The target is a ketosteroid isomerase-like protein from Enterovirga.

Target sequence: MVTKSEVEALLRAAYAARQRGDLDEVMGFFGEGAHFSVSGSAAASPVPTVASGSAAICEVLRRLVSAFEFKEATIVSLVVDGAEAAVHWHVHVRSLATGEEAETDILDMLRIEDGRIVSLRQFADTALINRLLGR

Starting binder sequence: MTEKEALEELKKAVKKVRDLFLGYDANDPEHQKKEKELSKEHDEAMELVKKLREKLEEFKKEN

In silico complex, binder last:
């Protein structure tokens, strides 16, 4: 299995790819049957149910990348414990639909298996996301 | 096209992006069946927003 240091390096690379919006590179970090969600109620969350499998995750992430640009993104804290990881990051986000910008924090809870992300549960400010979409 | 007309079209395009974004459910079998169509609608709405925002920036440069 991968070491803690290897998991940290993998995650830093994945988040750099996410900041650039390089969807092909980002998808290379996900396992084939992975799960991705953004926590929140169905009325507020941009991913109100879990996206399961590479195709579904790719389309959700493609929409996120197409609608939101991360002008800056900094990992504030990265914790790895076995196959589990938590990434707290601070982002400067611009909505490409409205042109509105904001800074916010995101917490991702991840599970890593065989050097791939198999689960990513994201906690973000969904009220801010809705406002950035002009709601 | 006037600046006011571009602003109104931009409002409509932004609303369409918002509706498509929040209405998409990757786990809904009906959305999975229409994935290509829904993806195309999203991309077209975002492209229209981009073009309208660029046009509005040109109005600002002209003073």
């Amino acid at each position: 299995m991968v070491t803690k240091s290897e998991v940290e390096a993998l995650l830093r690379a994945a988040y750099a790819a996410r900041q650039r919006g390089d969807l092909d590179e980002v998808m290379g970090f996900f396992g084939e049957g992975a799960h991705f969600s953004v926590s929140g109620s169905a009325a507020a969350s941009p991913v109100p149910t879990v996206a399961s499998g590479s195709a579904a995750i790719c389309e959700v992430l493609r929409r996120l990348v197409s609608a939101f640009e991360f002008k800056e993104a900094t990992i504030v804290s990265l914790v790895v414990d076995g196959a589990e990881a938590a990434v707290h990051w601070h982002v400067h986000v611009r909505s490409l639909a409205t042109g509105e910008e904001a800074e916010t924090d995101i917490l991702d809870m991840l599970r890593i298996e065989d050097g791939r992300i198999v689960s990513l549960r994201q906690f973000a400010d969904t009220a801010l996301i809705n406002r950035l979409l002009g709601r | 096209m006037t600046e006011k007309e571009a602003l109104e079209e931009l409002k409509k395009a932004v609303k369409k992006v918002r509706d498509l974004f929040l209405g998409y459910d990757a786990n809904d079998p009906e959305h999975q069946k229409k994935e290509k169509e829904l993806s195309k609608e999203h991309d077209e709405a975002m492209e229209l927003v981009k073009k309208l925002r660029e046009k509005l920036e040109e109005f600002k440069k002209e003073n």

All structures and binding effects described here are computed predictions rather than measurements.

The first design makes the replacement Y24N in the loop between the binder's helices, and predicted binding is greatly improved. The tyrosine lies against target E59 and R63, whereas N24 forms a main-chain hydrogen bond with the backbone of target T49. The backbones of binder R18 and F21 also gain bonds to target R135, and that of binder L20 to target R63. These may outweigh the packing lost at target L64 and L133. This design becomes the template for further replacements.

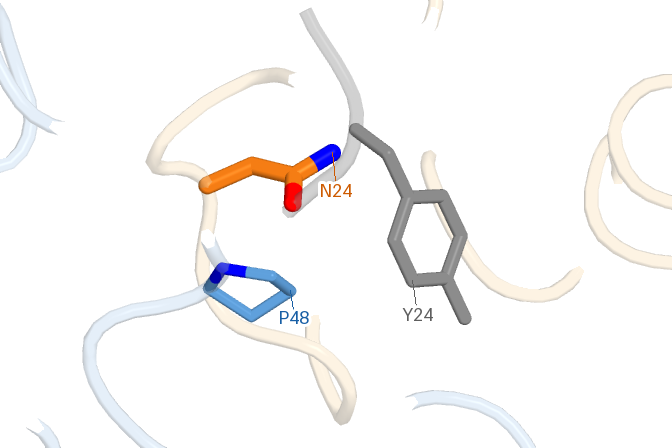
Y24N near target P48, with the old binder laid onto the new pose, the old side chain gray, the new one orange and the target blue. Here and below, any dashes link polar atoms that lie close in one sampled model; the description keeps to bonds found in a majority of the models.

R18K, in the first helix, is predicted to destabilize the complex strongly. The arginine rests along target L133, G134 and R135 and hydrogen bonds to the G134 backbone. Lysine keeps only the R135 contacts, suggesting that charge alone cannot substitute for arginine's reach and broad guanidinium group.

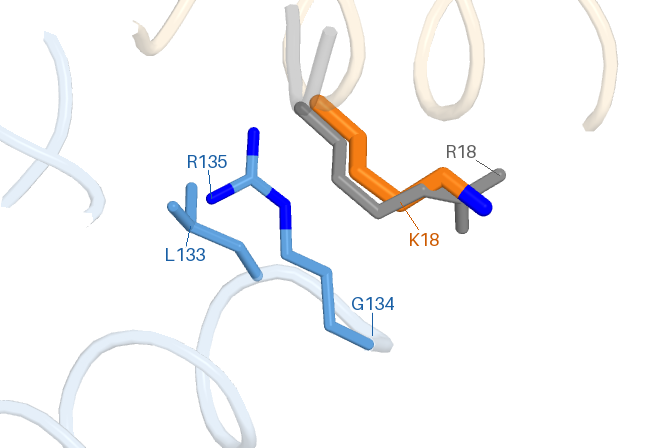
R18K beside target L133, G134 and R135.

Pairing R18K with H42F in the second helix reduces predicted binding, though less than R18K alone. K18 now touches target P46 and L133 and bonds to N130 and the G134 backbone. Binder F42 still lies against target R63 and S66, but its ring cannot make the histidine's hydrogen bond to S66.

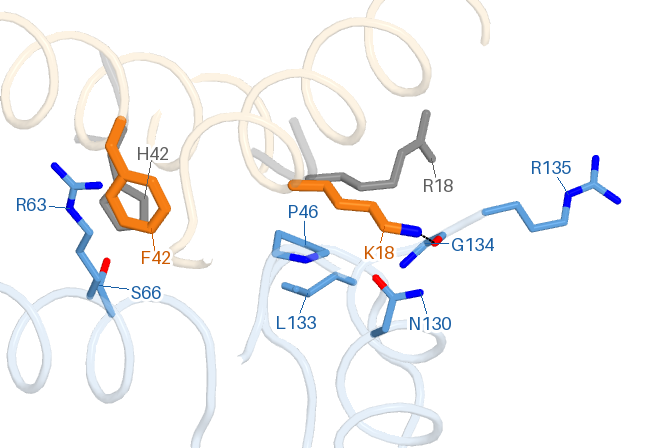
R18K and H42F with target P46, R63, S66, N130, L133 and G134.

With H42F and V49A, both in the second helix, predicted binding falls sharply. The binder shifts, and F42 keeps only target R63. Although A49 still touches target A97, binder V17 leaves it, and binder R18 lets go of target G134. The disturbance thus seems to reach the other helix.

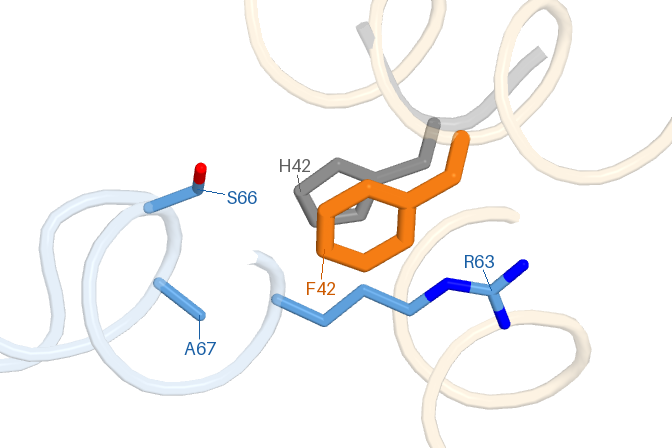
H42F beside target R63, S66 and A67.

F21L, L22K and G23T, at the end of the first helix, are predicted to destabilize the complex severely. In the template, F21 sits among target P46, R63, A67, F68 and L133, while binder L22 and G23 bond backbone to backbone with target P46 and S45. The new binder cannot be placed reliably. Leucine may underfill that largely nonpolar site, but the three effects cannot be separated.

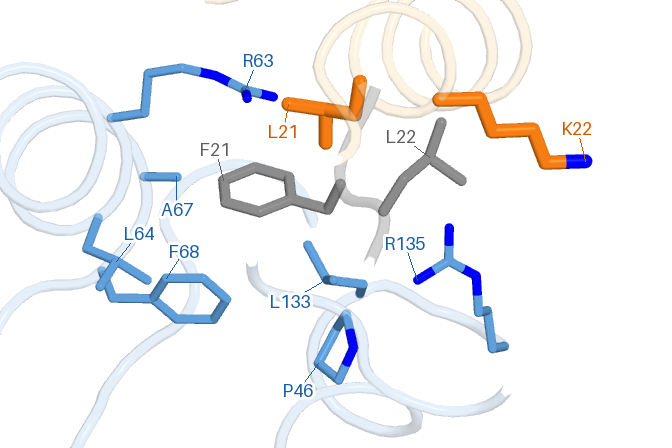
F21L and L22K laid onto the earlier pose, near target P46, R63, F68 and L133.

Predicted binding is also much reduced by F21L, L22M and D25K. Methionine keeps position 22 nonpolar, and binder D25 only grazes target V50, yet no dependable arrangement emerges. Loss of the F21 ring is a suspect shared with the previous design.

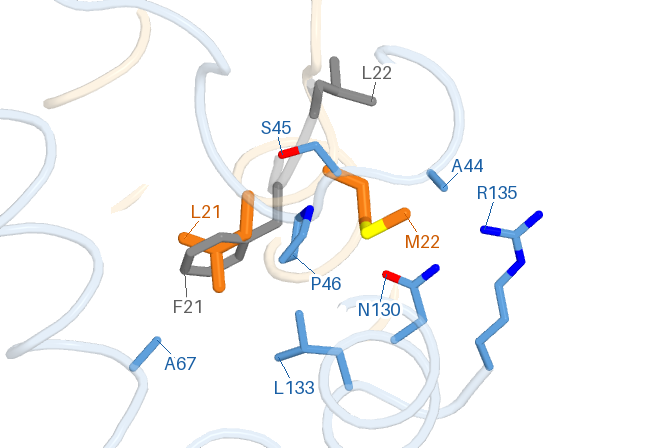
F21L and L22M among target S45, P46, A67, L133 and R135.

The next design combines G23H, S39Y and H42N, and predicted binding drops steeply. All three original residues make hydrogen bonds, to the target's S45 backbone, E59 and S66 respectively. The new placement is uncertain, so crowding from rings at two formerly small positions is only a possible explanation.

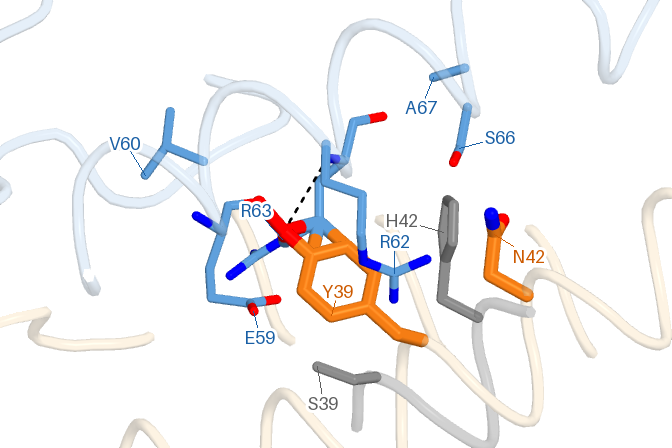
S39Y and H42N facing target E59, R62, R63 and S66.

R18P with F21H is predicted to destabilize the complex greatly. Both replaced side chains lie on target L133 in the template, and the variant has no well-defined binding mode. Proline may disrupt the first helix, while histidine brings polarity into phenylalanine's mostly hydrophobic surroundings.

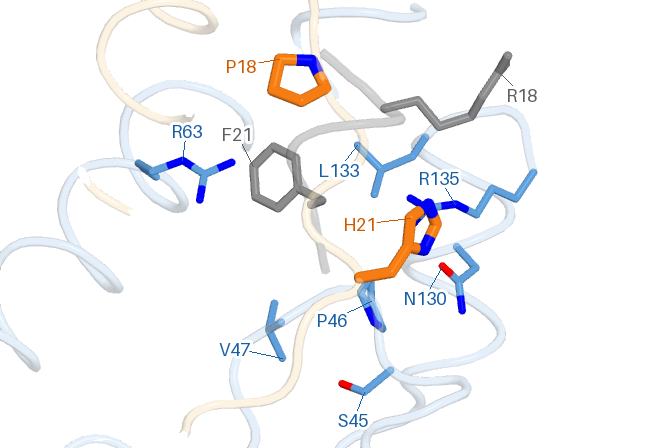
F21H and R18P laid onto the earlier pose, near target P46, R63, L133 and R135.

The loop replacements D25Q and N27R reduce predicted binding by a wide margin. D25 has little contact to lose, but N27 rests on target S52 and bonds to its backbone. Arginine may be too long for that close approach, although the modelled complex is too uncertain to tell.

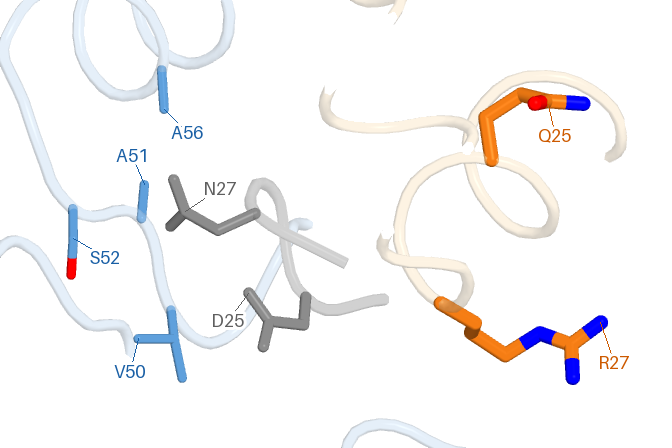
N27R and D25Q laid onto the earlier pose, beside target V50, A51, S52 and A56.

For L20N, F21Y and R53Y together, the prediction is a much less stable complex. In the template, the L20 backbone bonds to target R63, and binder R53 to the backbones of target A97 and T98. No trustworthy new contacts are available. Tyrosine could fail to reproduce the arginine's bonds, or bury a hydroxyl unfavorably at position 21.

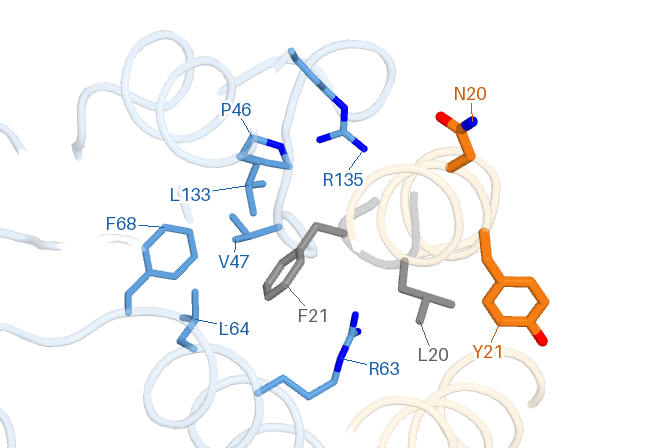
F21Y and L20N laid onto the earlier pose, among target P46, R63, L64, F68 and L133.

V49A on its own strongly reduces predicted binding. Valine touches target A97, and with alanine the binder's position becomes uncertain. This template appears to depend on the valine's extra bulk, though so modest a contact hardly explains the size of the effect.

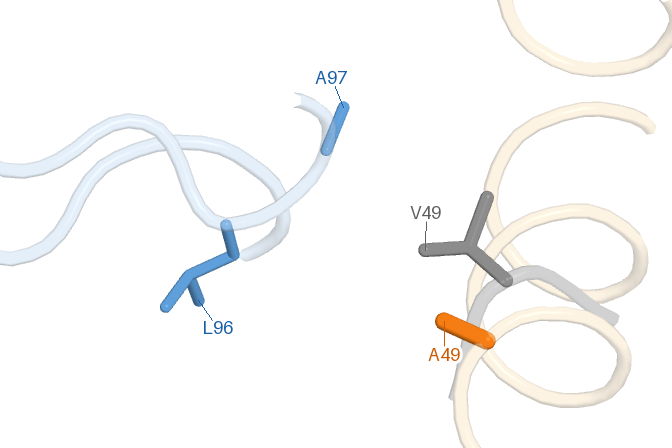
V49A laid onto the earlier pose, next to target L96 and A97.

H42F alone is predicted to destabilize the complex. The ring stays on target R63 but gives up both packing and hydrogen bonding with S66. Contacts also rearrange along the first helix, where binder F21 gains target L64 and binder V17 loses target A97. In this template the exchange appears unfavorable.

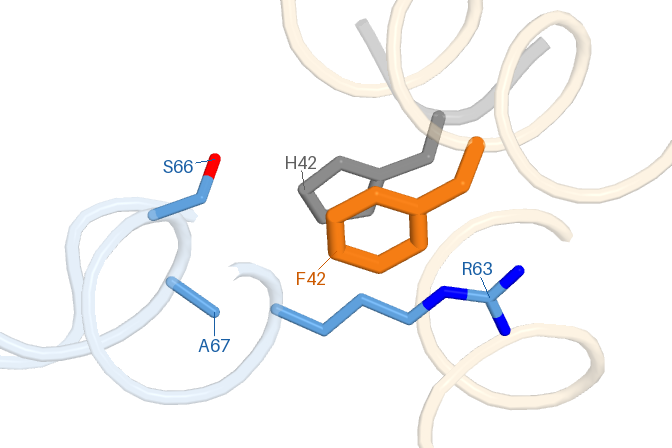
H42F with target R63, S66 and A67.

Introducing R18Y, G23R and A26M leaves predicted binding far lower. In the template, R18 holds the target's C-terminal residues, G23 bonds to target S45, and A26 fits against target P48 and A51 while pairing with the V50 backbone. Larger side chains may prevent these close backbone approaches, but there is no reliable structure to check.

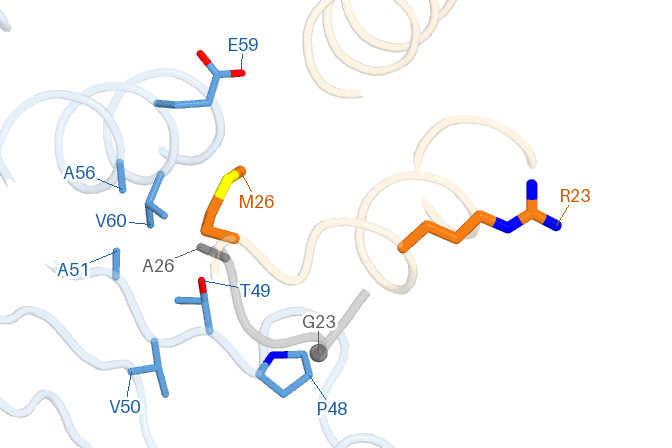
A26M and G23R near target P48, T49, V50, A51 and E59.

L22F, E35R and R53Q together are predicted to destabilize the complex markedly. E35R removes a negative charge near target E59, which looks helpful in isolation. However, the design also alters the residues that bond to the target backbone at P46, A97 and T98. With its docking unresolved, the cause remains open.

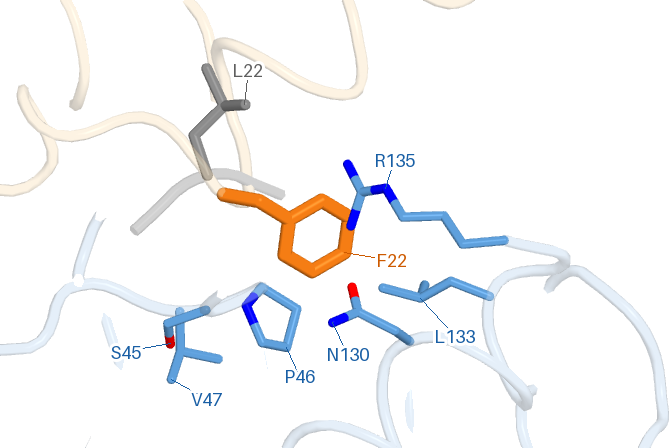
L22F laid onto the earlier pose, beside target P46, V47, N130 and L133.

With L10H, N24Y and H42F, predicted binding is improved. L10, in the first helix, has no steady partner, whereas H10 hydrogen bonds to the backbone of target A97, and nearby binder V14 gains target T98. The restored Y24 trades the bond with target T49 for packing on E59 and R63, and binder F42 also rests on that arginine.

This design becomes the template. It differs from the starting binder only by L10H and H42F, so that pair is favorable alongside Y24. The new histidine bond is a plausible contributor, but no design isolates it.

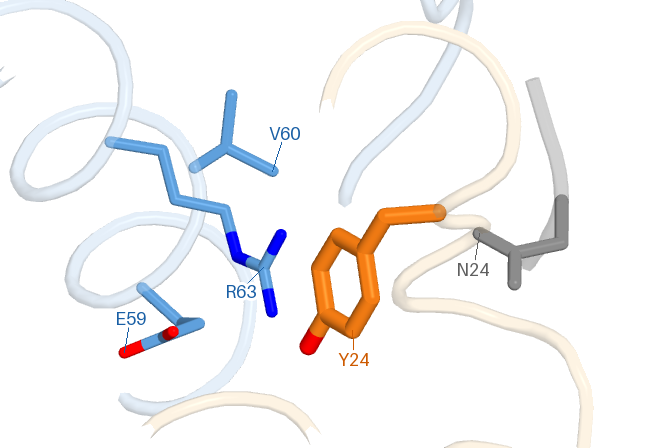
N24Y with target E59, V60 and R63, the old binder laid onto the new pose.

F42W leaves predicted binding essentially unchanged. Tryptophan keeps target R63, reaches A67 and hydrogen bonds to S66. Meanwhile binder F21 loses target R63 and A67, and binder R18 loses its bond to target G134, so gains and losses may cancel. The template keeps F42.

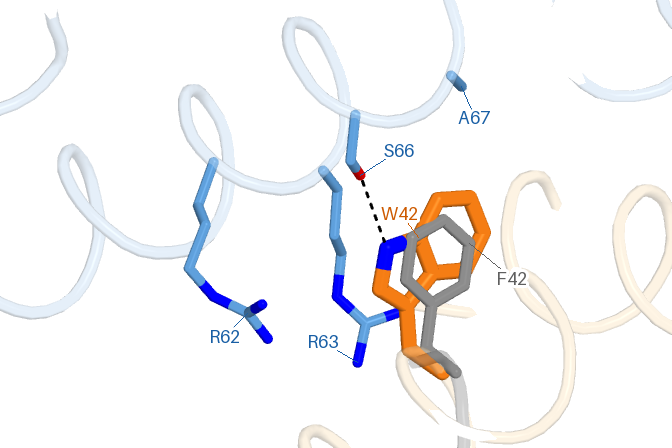
F42W beside target R62, R63, S66 and A67.

D25K together with V49A is predicted to stabilize the complex. D25 only brushes target V50, and K25 has no persistent contact. A49 retains target A97, which binder M46 now also touches, and binder N27 gains packing on target S52. Methionine may compensate for the smaller side chain here, or the lysine's charge may help indirectly. Since V49A alone is so costly in the earlier template, its effect probably depends on context. Both replacements enter the template.

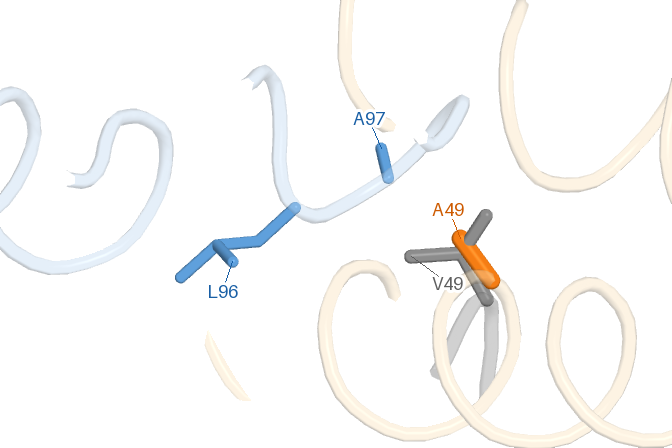
V49A next to target L96 and A97.

The combination of N27S, E35S and F42Y reduces predicted binding. S27 bonds to the backbone of target V50 instead of S52 and lacks the asparagine's packing on A51 and S52. Binder S35 no longer reaches target E59, and contacts with target A56 and L96 also lapse. Binder Y42 adds hydrogen bonds to target S66 and the R63 backbone, apparently too little to offset the lost packing.

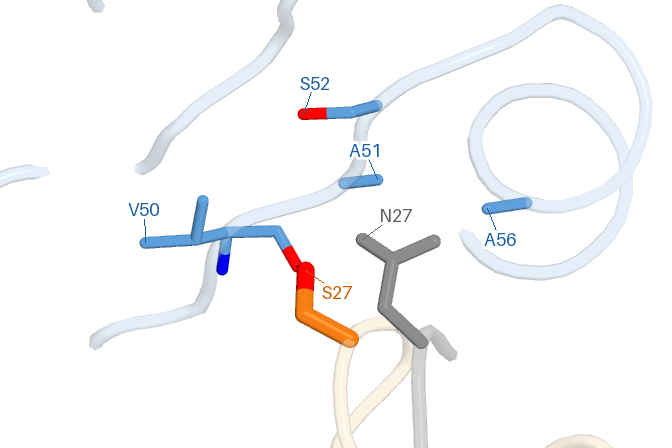
N27S near target V50, A51, S52 and A56.

V14M, L22F and N27S are predicted to destabilize the complex substantially. M14 extends from target T98 to A97 and L133, and F22 adds target I129 and N130 to the leucine's contacts. Binder S27 keeps the bond to target S52 but loses the packing there and on A51, while binder M46 leaves target L96. These losses may matter, but the contacts do not readily explain so large a drop.

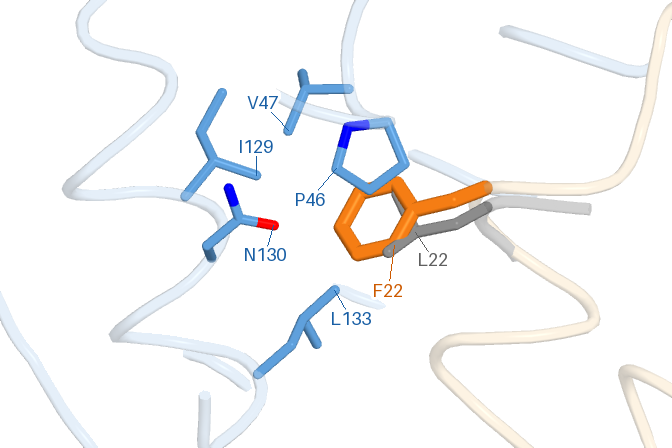
L22F among target P46, V47, I129, N130 and L133.

The best design overall is the template carrying L10H, D25K, H42F and V49A relative to the start, with greatly improved predicted binding and a confidently modelled interface.

Final binder sequence: MTEKEALEEHKKAVKKVRDLFLGYKANDPEHQKKEKELSKEFDEAMELAKKLREKLEEFKKEN

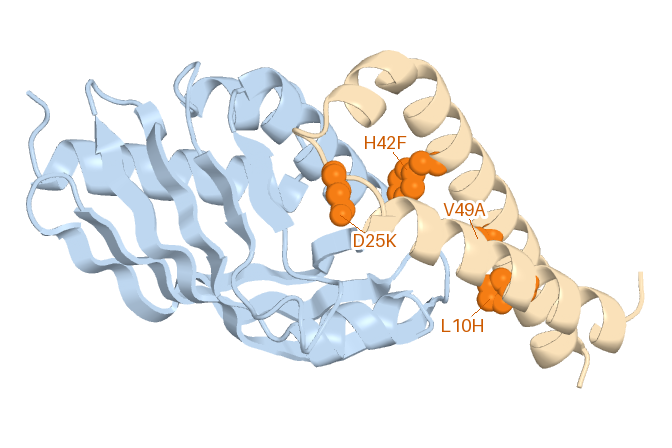
The final complex, with the target pale blue, the binder pale orange and side chains that differ from the start as orange spheres.

For this target, the predictions favor a hydrophobic center bordered by hydrogen bonds to exposed backbone. At the center, binder F21 lies among target R63, L64, A67, F68 and L133, and binder L22 covers target P46 and V47. Aromatic rings at binder positions 24 and 42 rest on target R63, with phenylalanine and tryptophan about equal at 42. Around them, the favored side chains are polar: arginine at 18 for the target's L133 and G134 backbone, asparagine at 27 for target S52, and histidine at 10 and arginine at 53 for the target loop around L96 and A97. Binder D43 and E57 add salt bridges to target R62 and R94, though neither is varied.

The predictions disfavor lysine at 18 and every design that replaces F21, L22, G23 or N27, although those four change only in combinations. Extra bulk or extra hydrogen bonds bring no assured gain in predicted binding. Y24, F42 and A49 are each disfavored singly against the N24 template, so the predictions support them only in company: Y24 and F42 with H10, and A49 with K25 on that background.